This site asks a binder to cover exposed aromatic rings while satisfying the charges around them. It lies mostly on the strands of a phage integrase family site-specific recombinase, where tryptophan and tyrosine sit among arginines, lysines and a few acids.

Target sequence: MKRSEIKRRPLADTTLASLEPEATAYRELDGDGLYFRVKPNGTKSWELRYKKPDGKWSWHGLGGYSDLSGAMAREKAREAKRLVASGTDPVQHKVAQREAKEAASANTFAAAAEYWFQRKAQDGRAANTLRLMRGYLGNDVLPALGDKLLTEITRRDCADLQERIEARGALNTGDKIRVALRQIFSQAIARGLCENNPASELGAIAAPTPKAKQYPHLLEPELPAFLQALRRSTSLAGAMDGQPARCCALCRVD

The starting design is a helical minibinder of 91 residues: GRREIERELARIIERLAARQAAGDDDASEDSDLRHLALRLFRELIERYPSRTSPEARRAFRRFYDAFMGEEAGDDSELLRLLRDAYRAFFQ

Folding the sequences together gives this model.
């Protein structure tokens, strides 16, 4: 359908689907400042023509067609116009909302744990040890804490998590998780993401553990720098020939 | 016809000018009126190409780019460009 064949506004759903691209991008009015944009490649999207607080006219993108139907786009346009009427630039408001969401996502326990893992990999930790720690955090910690903001996690949350792990008899796993929690929060404090470490005193209530045999490749803090680089690029399977059965035995002390 | 389009464009210009002078700030109405003016100018070019000078085509392009472009001016600039296009078509 060509632009010259449009007979009514607001644009009918059949019109939106059938509007043909032209040599250059064009915008066709839906009504009340809402426009339907068609690019030469056939991409279709919704834009609001609005006046900024400084008196200059601008465009605000609302989303793509067909993800946004005509009805959905008209509702989004009404919302954006309410922001304009209140003196808010809807473009800046959308950017601010996205930045706040990204900041909140960066401030989750899951994000802090991932940062901690990346730092451990750079420090030359054995790849098999890191794989095991990812398993411990993924199985027990992230389901409970991962989506929480660092500032929302309490001493009680950490203690409840430790008690649950200890109740199933996984005392060595509980010790490793406790150390990881303390380190993750210490790094988060140093990064300015929170003010307190809710795991700092968790050792005071930890159940006593039997002394496990030390496995040098699990407890060895000093790896050559070239092994650190190798871990960044290799699968964990390549590191497992060191001693997977003994690492599994530590995990099975339940 | 062409005379009817001229009268309609004159009414649009008068209404936009009155709205600016009164301080009415209904951005949706102003946008819709300008879009209607663009449609009427496009109809003039398509239906009456021999009566459309190169100057009128350039004036239309300037108004179109200012209103539909990414870096749009304020209401005063848009009204000036709209008036320039009207004069170039109908002088």
């Amino acid at each position: 359908m060509k632009r010259s064949e449009i007979k009514r506004r607001p644009l009918a759903d059949t019109t939106l689907a059938s509007l043909e691209p032209e040599a250059t991008a064009y915008r066709e009015l839906d009504g009340d400042g809402l426009y339907f944009r068609v690019k030469p490649n056939g991409t279709k999207s919704w834009e609001l023509r609005y006046k900024k607080p400084d008196g200059k006219w601008s465009w605000h993108g609302l989303g793509g067609y067909s993800d946004l139907s005509g009805a959905m786009a008209r509702e989004k346009a009404r919302e954006a116009k309410r922001l304009v009427a209140s003196g808010t630039d809807p473009v800046q408001h959308k950017v601010a909302q996205r930045e706040a969401k990204e900041a909140a996502s960066a401030n989750t326990f899951a994000a802090a744990a991932e940062y901690w893992f990346q730092r451990k990999a750079q420090d030359g930790r054995a790849a098999n040890t890191l794989r095991l720690m990812r398993g411990y955090l993924g199985n027990d910690v992230l389901p409970a804490l991962g989506d929480k903001l660092l500032t929302e996690i309490t001493r009680r949350d950490c203690a409840d998590l430790q008690e649950r792990i200890e109740a199933r008899g996984a005392l060595n796993t509980g010790d490793k998780i406790r150390v990881a929690l303390r380190q993750i929060f210490s790094q988060a404090i140093a990064r300015g993401l929170c003010e307190n470490n809710p795991a700092s005193e968790l050792g005071a209530i930890a159940a006593p553990t039997p002394k496990a045999k030390q496995y040098p490749h699990l407890l060895e803090p000093e790896l050559p720098a070239f092994l650190q680089a190798l871990r960044r690029s290799t699968s964990l399977a390549g590191a497992m020939d060191g001693q997977p059965a003994r690492c599994c035995a530590l995990c099975r002390v339940d | 016809g062409r005379r009817e389009i001229e009268r309609e464009l004159a009414r649009i210009i008068e209404r936009l000018a009155a709205r600016q002078a009164a301080g009415d700030d209904d951005a949706s109405e102003d946008s819709d009126l300008r879009h209607l003016a663009l449609r009427l100018f496009r109809e003039l070019i398509e239906r009456y190409p021999s009566r459309t000078s190169p100057e009128a085509r350039r004036a239309f392009r300037r108004f179109y780019d200012a209103f539909m472009g990414e870096e749009a001016g304020d209401d005063s600039e848009l009204l000036r460009l709209l008036r320039d296009a009207y004069r170039a078509f109908f002088q």

All structures and changes in binding here come from prediction, not measurement. Edits are always to the binder, and each design is built on and compared with the running best, initially the starting design.

## Design 1: Ala27Ile and Asp75Asn

Ala27Ile with Asp75Asn is predicted to diminish binding sharply. Originally, binder Ala27 in helix 2 rests against target Trp57, while Asp75 in helix 4 hydrogen-bonds to that tryptophan and forms a salt bridge with target Lys51. The edited binder cannot be placed reliably, so neither the added bulk nor the lost charge can be singled out.

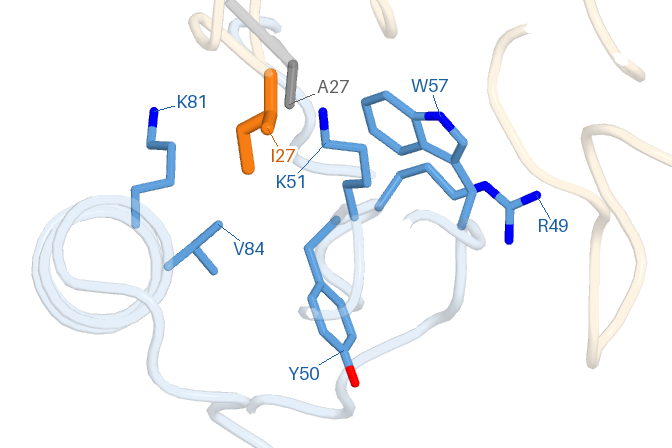
Ala27Ile near target Lys51 and Trp57, with the old side chain gray, the new one orange and target residues blue. Each close-up shows one of several predicted models, with close polar atoms joined by dashes; only those that persist from model to model count as bonds in the text.

## Design 2: Glu70Asp and Leu78Ile

With Glu70Asp and Leu78Ile, predicted affinity is much lower. The shorter acid at binder loop position 70 loses its salt bridge to target Arg27 and lies against target Cys247 instead. Ile78 in helix 4 still meets target Trp57, but binder Ser31 and Gly73 lose backbone hydrogen bonds, suggesting a wider shift in fit.

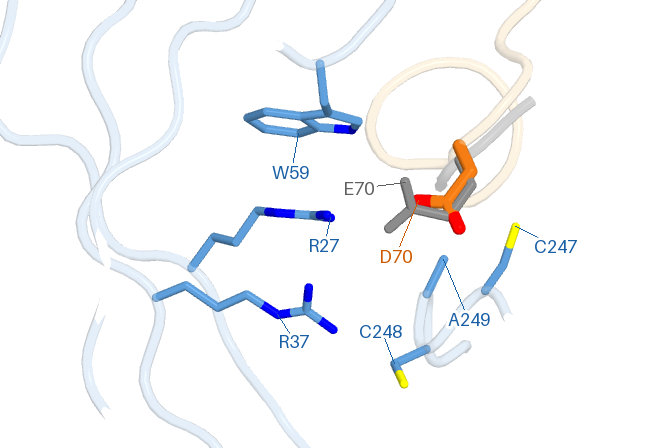
Glu70Asp with target Arg27, Arg37 and Cys247.

## Design 3: His35Tyr

Computed binding goes up with His35Tyr. In helix 2, the histidine leans on target Leu29 and Tyr35. The new tyrosine keeps both contacts and also touches and hydrogen-bonds to target Glu28, probably because its longer ring carries a hydroxyl within reach. This becomes the running best.

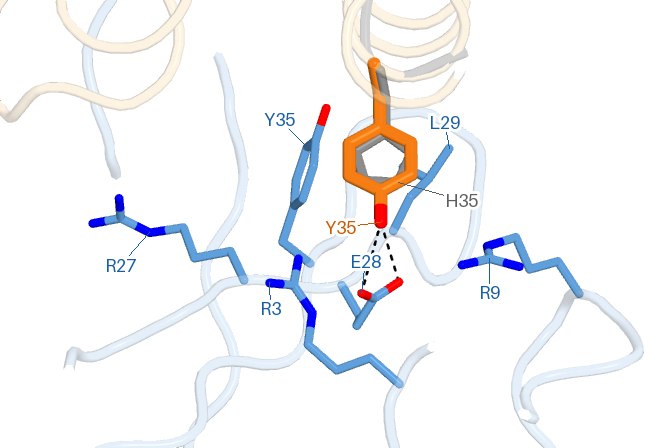
His35Tyr beside target Glu28, Leu29 and Tyr35.

## Design 4: Asp65Glu

Asp65Glu leaves predicted affinity essentially unchanged. Neither acid at this helix 3 position makes lasting contact with the target, so the extra methylene has little to act on. The edit is not kept.

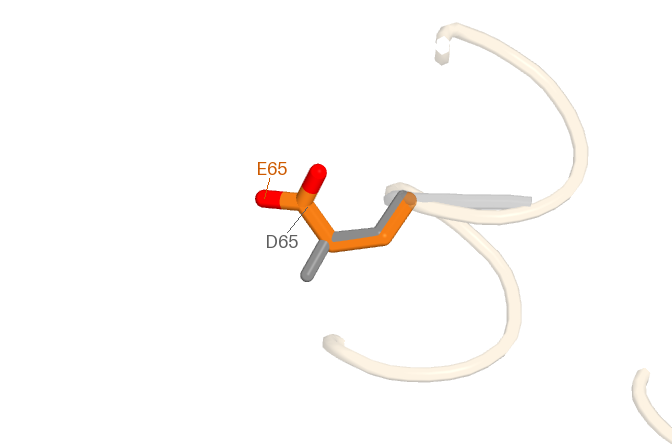
Asp65Glu, with no target residue close enough to draw.

## Design 5: Arg34Phe and Gly73Ile

Together, Arg34Phe and Gly73Ile are predicted to boost binding. Binder Phe34 in helix 2 lies against target Trp57 as the arginine did, but offers an uncharged ring to a lysine-flanked surface. Ile73 keeps the loop's backbone hydrogen bond to that tryptophan and adds nonpolar contact with it.

Elsewhere, binder Asp30 gains a salt bridge to target Lys51 and binder Tyr35 a hydrogen bond to target Arg9, though some backbone bonds around the loop disappear. Better burial of the tryptophan is a plausible cause, with the credit undivided. Both edits join the running best.

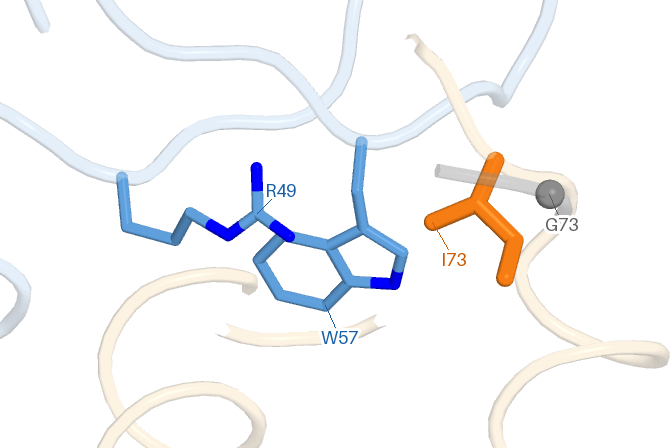
Gly73Ile next to target Arg49 and Trp57.

## Design 6: Glu70Asp and Asp75Ala

The predicted effect of Glu70Asp plus Asp75Ala is neutral. Binder Glu70 now bridges target Arg27 and Arg37, and aspartate keeps both while avoiding target Glu47. Ala75 gives up the salt bridge to target Lys51 and the hydrogen bond to target Trp57, so those bonds appear dispensable here. Neither edit is carried forward.

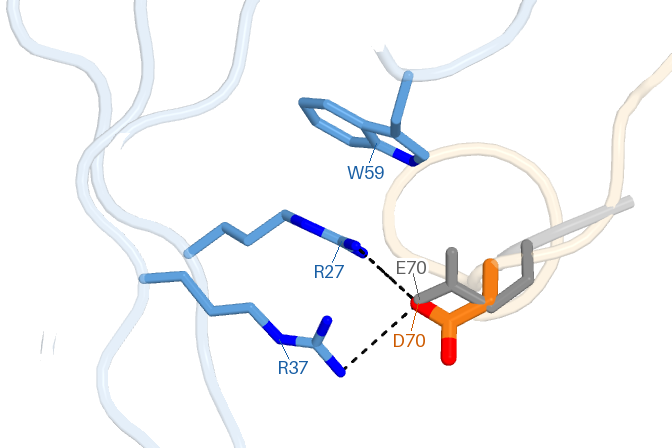
Glu70Asp with target Arg27, Arg37 and Trp59.

## Design 7: Glu70Asp

On its own, Glu70Asp makes no real difference to computed binding. The aspartate pairs with target Arg27 but not Arg37, and again stays clear of target Glu47. Losing an attraction and a repulsion may roughly cancel. Glu70 stays.

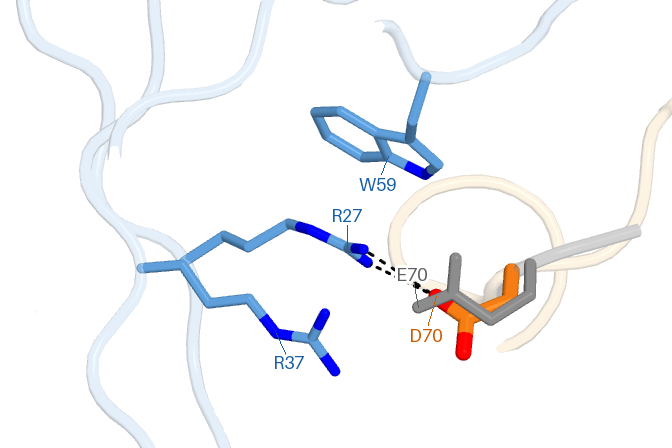
Glu70Asp by target Arg27 and Arg37.

## Design 8: Asp32Phe

The Asp32Phe binder is far less likely to bind, by the model. Binder Asp32 in helix 2 touches target Leu29 and hydrogen-bonds to the backbone of target Asp32 and Gly33. Phenylalanine cannot make those side-chain bonds and only grazes the leucine, while binder Ser31 loses contacts too. Anchoring this target loop seems worth the cost of having two acids close together.

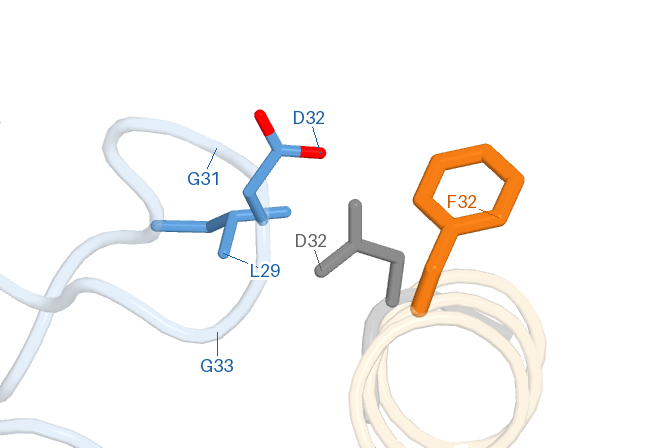
Asp32Phe facing target Leu29, Asp32 and Gly33.

## Design 9: Met68Gly

Computed binding goes down with Met68Gly. Glycine keeps the backbone hydrogen bond from helix 3 to target Arg27, but loses methionine's contact with that arginine and with target Trp59. Binder Phe67 shifts from target Arg49 toward the tryptophan, apparently without making up for the missing side chain.

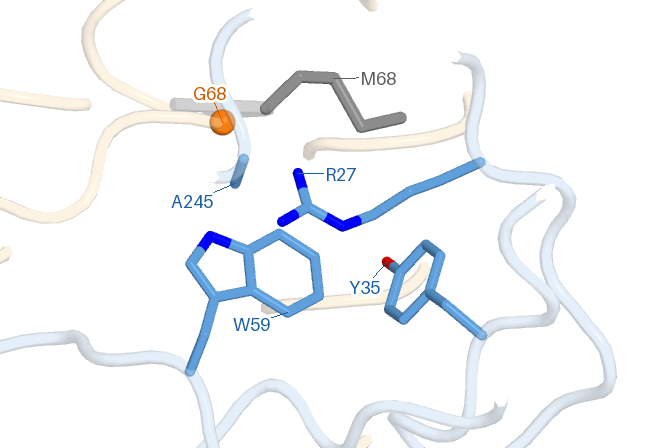
Met68Gly among target Arg27, Tyr35 and Trp59.

## Design 10: Tyr35His and Met68Leu

Combining Tyr35His with Met68Leu has a strongly negative predicted effect. Returning to histidine forfeits the hydrogen bonds to target Arg9 and Glu28. Leu68 touches target Tyr35 and Trp59 but no longer lies along target Arg27. Design 3 suggests that the reversion explains some of the drop, though leucine may contribute.

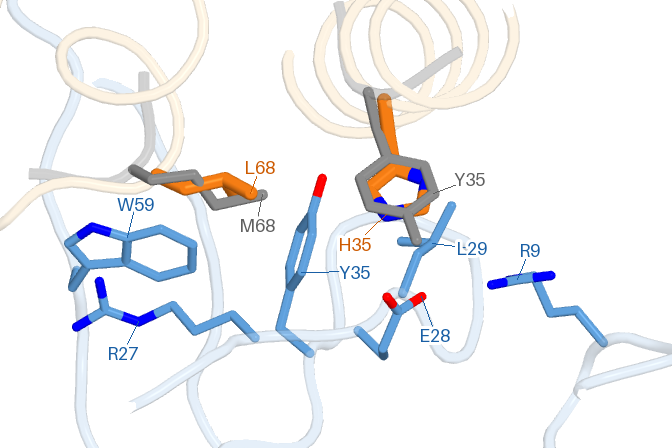
Tyr35His and Met68Leu with target Arg9, Arg27, Glu28 and Trp59.

## Design 11: Arg42Lys

Predicted affinity holds level after Arg42Lys. Either side chain in helix 2 puts a positive charge near target Arg3, so any repulsion presumably remains. The running best keeps arginine.

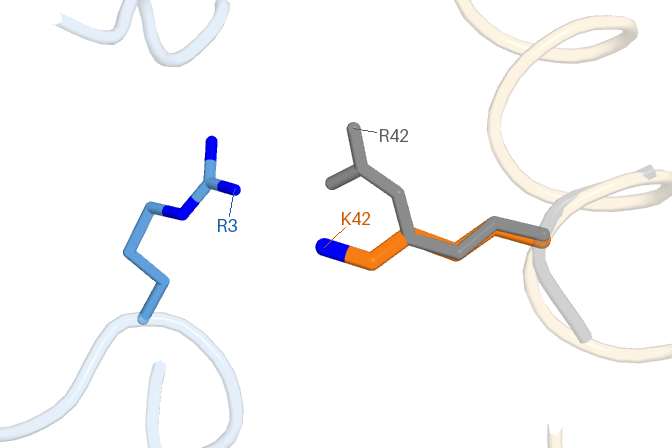
Arg42Lys near target Arg3.

## Design 12: Glu70Asp and Leu78Ile

This time, Glu70Asp with Leu78Ile leaves computed binding about where it was. Asp70 holds its salt bridge to target Arg27, and Ile78 replaces leucine against target Trp57. The contrast with design 2 suggests that the edits adopted since then make the interface more forgiving. The pair is not kept.

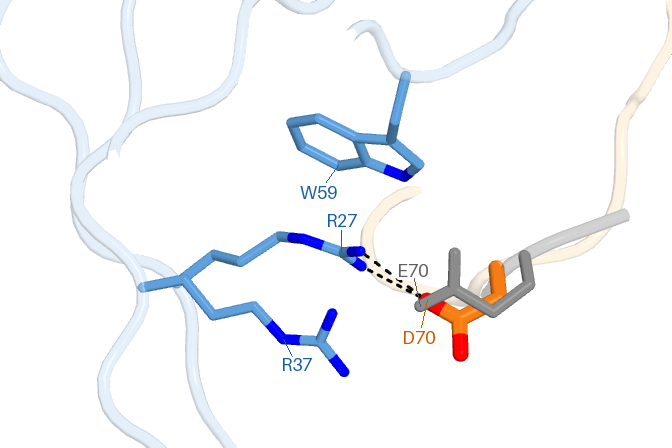
Glu70Asp alongside target Arg27, Arg37 and Trp59.

## Design 13: Glu70Pro

Glu70Pro is predicted to diminish binding. Proline loses the salt bridges to target Arg27 and Arg37 and merely brushes target Trp59. Since aspartate is tolerated on this running best, the missing charge is a likely cause, although proline also constrains the loop's backbone.

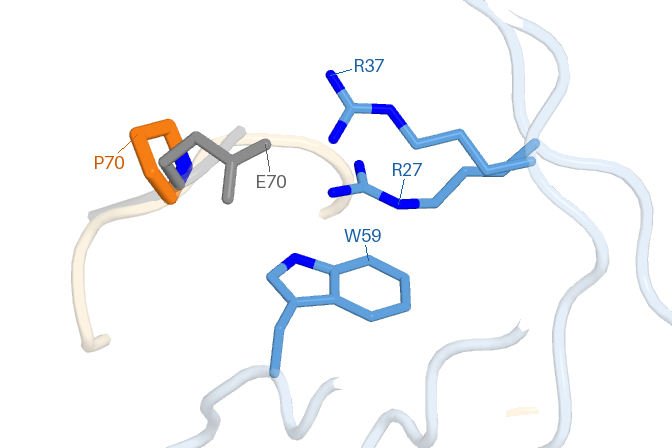
Glu70Pro near target Arg27, Arg37 and Trp59.

## Design 14: Ala27Val and Met68Leu

Predicted affinity is lower with Ala27Val and Met68Leu. Valine touches target Lys51 and Trp57 just as alanine does, but neighbouring binder Asp30 loses its salt bridge. Leucine again keeps target Trp59 while losing side-chain contact with target Arg27. Branched side chains may fit these spots poorly, but neither edit is tested alone.

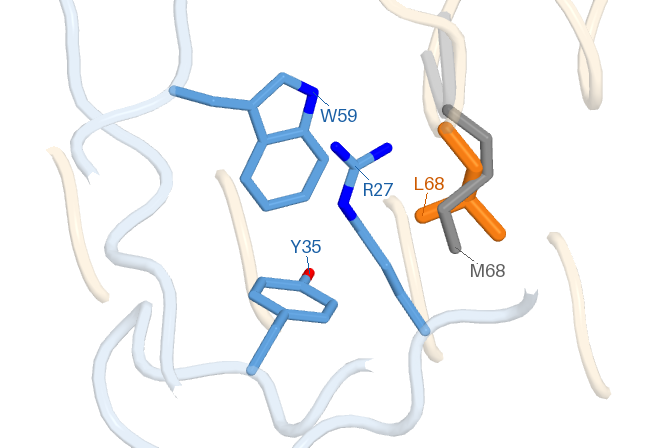
Met68Leu with target Arg27, Tyr35 and Trp59.

## Design 15: Phe67Lys and Ala72Val

Phe67Lys and Ala72Val send computed binding steeply down. In helix 3, binder Phe67 rests on target Tyr35 and Arg49. Lysine hydrogen-bonds to that tyrosine and keeps the backbone bond to the arginine, but sets a positive charge beside it. Val72 in the loop touches target Lys56 as alanine does. Trading a ring for a repulsion looks the likelier cause, though it is not isolated.

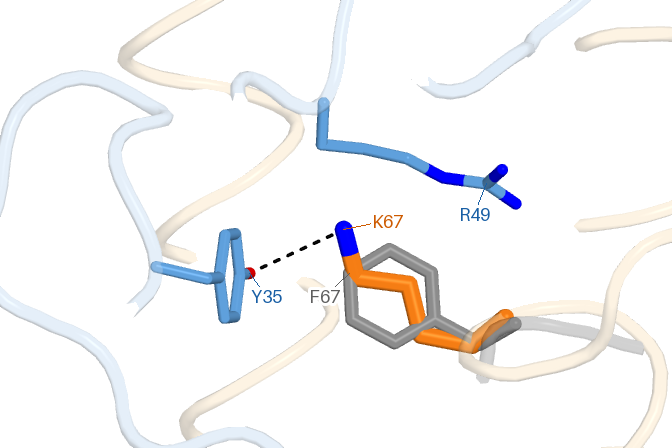
Phe67Lys against target Tyr35 and Arg49.

## Design 16: Phe34Tyr and Arg39Pro

By the model, a binder with Phe34Tyr and Arg39Pro is less likely to bind. Tyr34 still covers target Trp57, and Pro39 removes a positive charge near target Arg9 without making any stable contact. Those contacts do not explain the loss; proline may disturb helix 2, since it lacks a backbone NH.

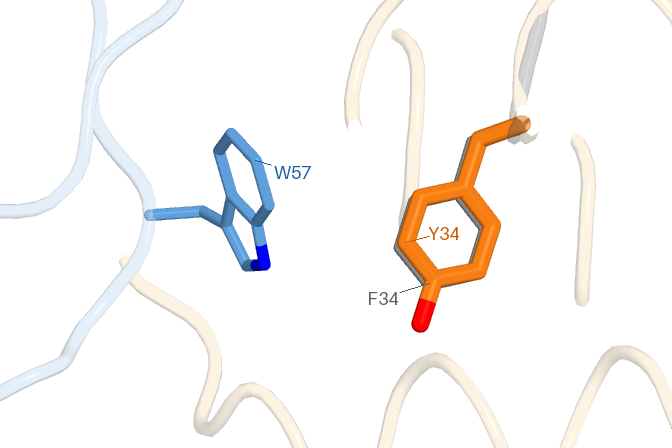
Phe34Tyr beside target Trp57.

## Design 17: Ile73Gly and Asp75Ala

The predicted effect of Ile73Gly with Asp75Ala is negative. Gly73 loses both the nonpolar contact and the backbone hydrogen bond to target Trp57. Ala75 only skims that ring and target Lys51, and binder Asp30 loses its bridge to the lysine. Because Asp75Ala is tolerated in design 6, losing isoleucine is the more probable cause.

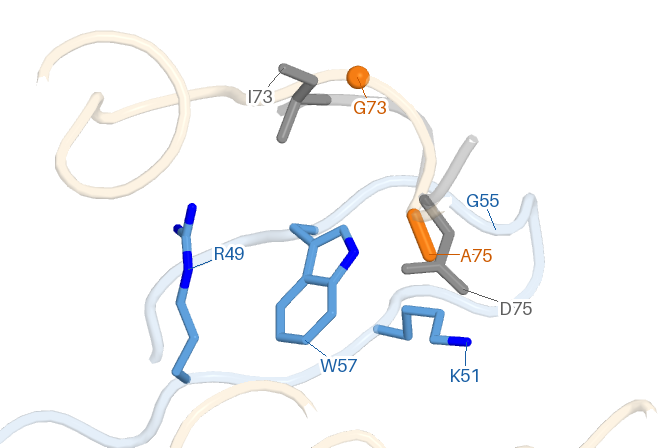
Asp75Ala and Ile73Gly around target Lys51, Gly55 and Trp57.

## What this target wants

The overall best is design 5, which carries Arg34Phe, His35Tyr and Gly73Ile. Its modelled interface is confident, and its predicted affinity is much higher than the starting design's.

Final sequence: GRREIERELARIIERLAARQAAGDDDASEDSDLFYLALRLFRELIERYPSRTSPEARRAFRRFYDAFMGEEAIDDSELLRLLRDAYRAFFQ

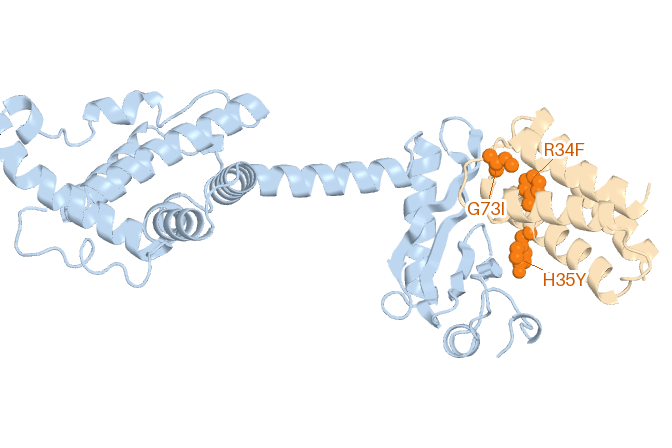
The final complex, with the target pale blue, the binder pale orange and side chains that differ from the start as orange spheres.

The predictions favor nonpolar cover for target Trp57, supplied by binder Phe34 and Ile73 alongside Ala27 and Leu78. They favor tyrosine at binder position 35, reaching target Arg9 and Glu28, and aspartate at 32, holding the backbone of the target loop. In helix 3, methionine at 68 suits target Arg27 and Trp59, and the ring at 67 appears to suit target Tyr35 and Arg49. Binder position 70 does best with an acid facing target Arg27, with glutamate the safer choice across backgrounds.

Conservative swaps at binder positions 42 and 65 change little, and the acid at 75 seems optional. The predictions disfavor phenylalanine at 32, glycine at 68 and proline at 70. On the weaker evidence of paired edits, they also discourage branched side chains at 27 and 68, lysine at 67, proline at 39 and glycine at 73.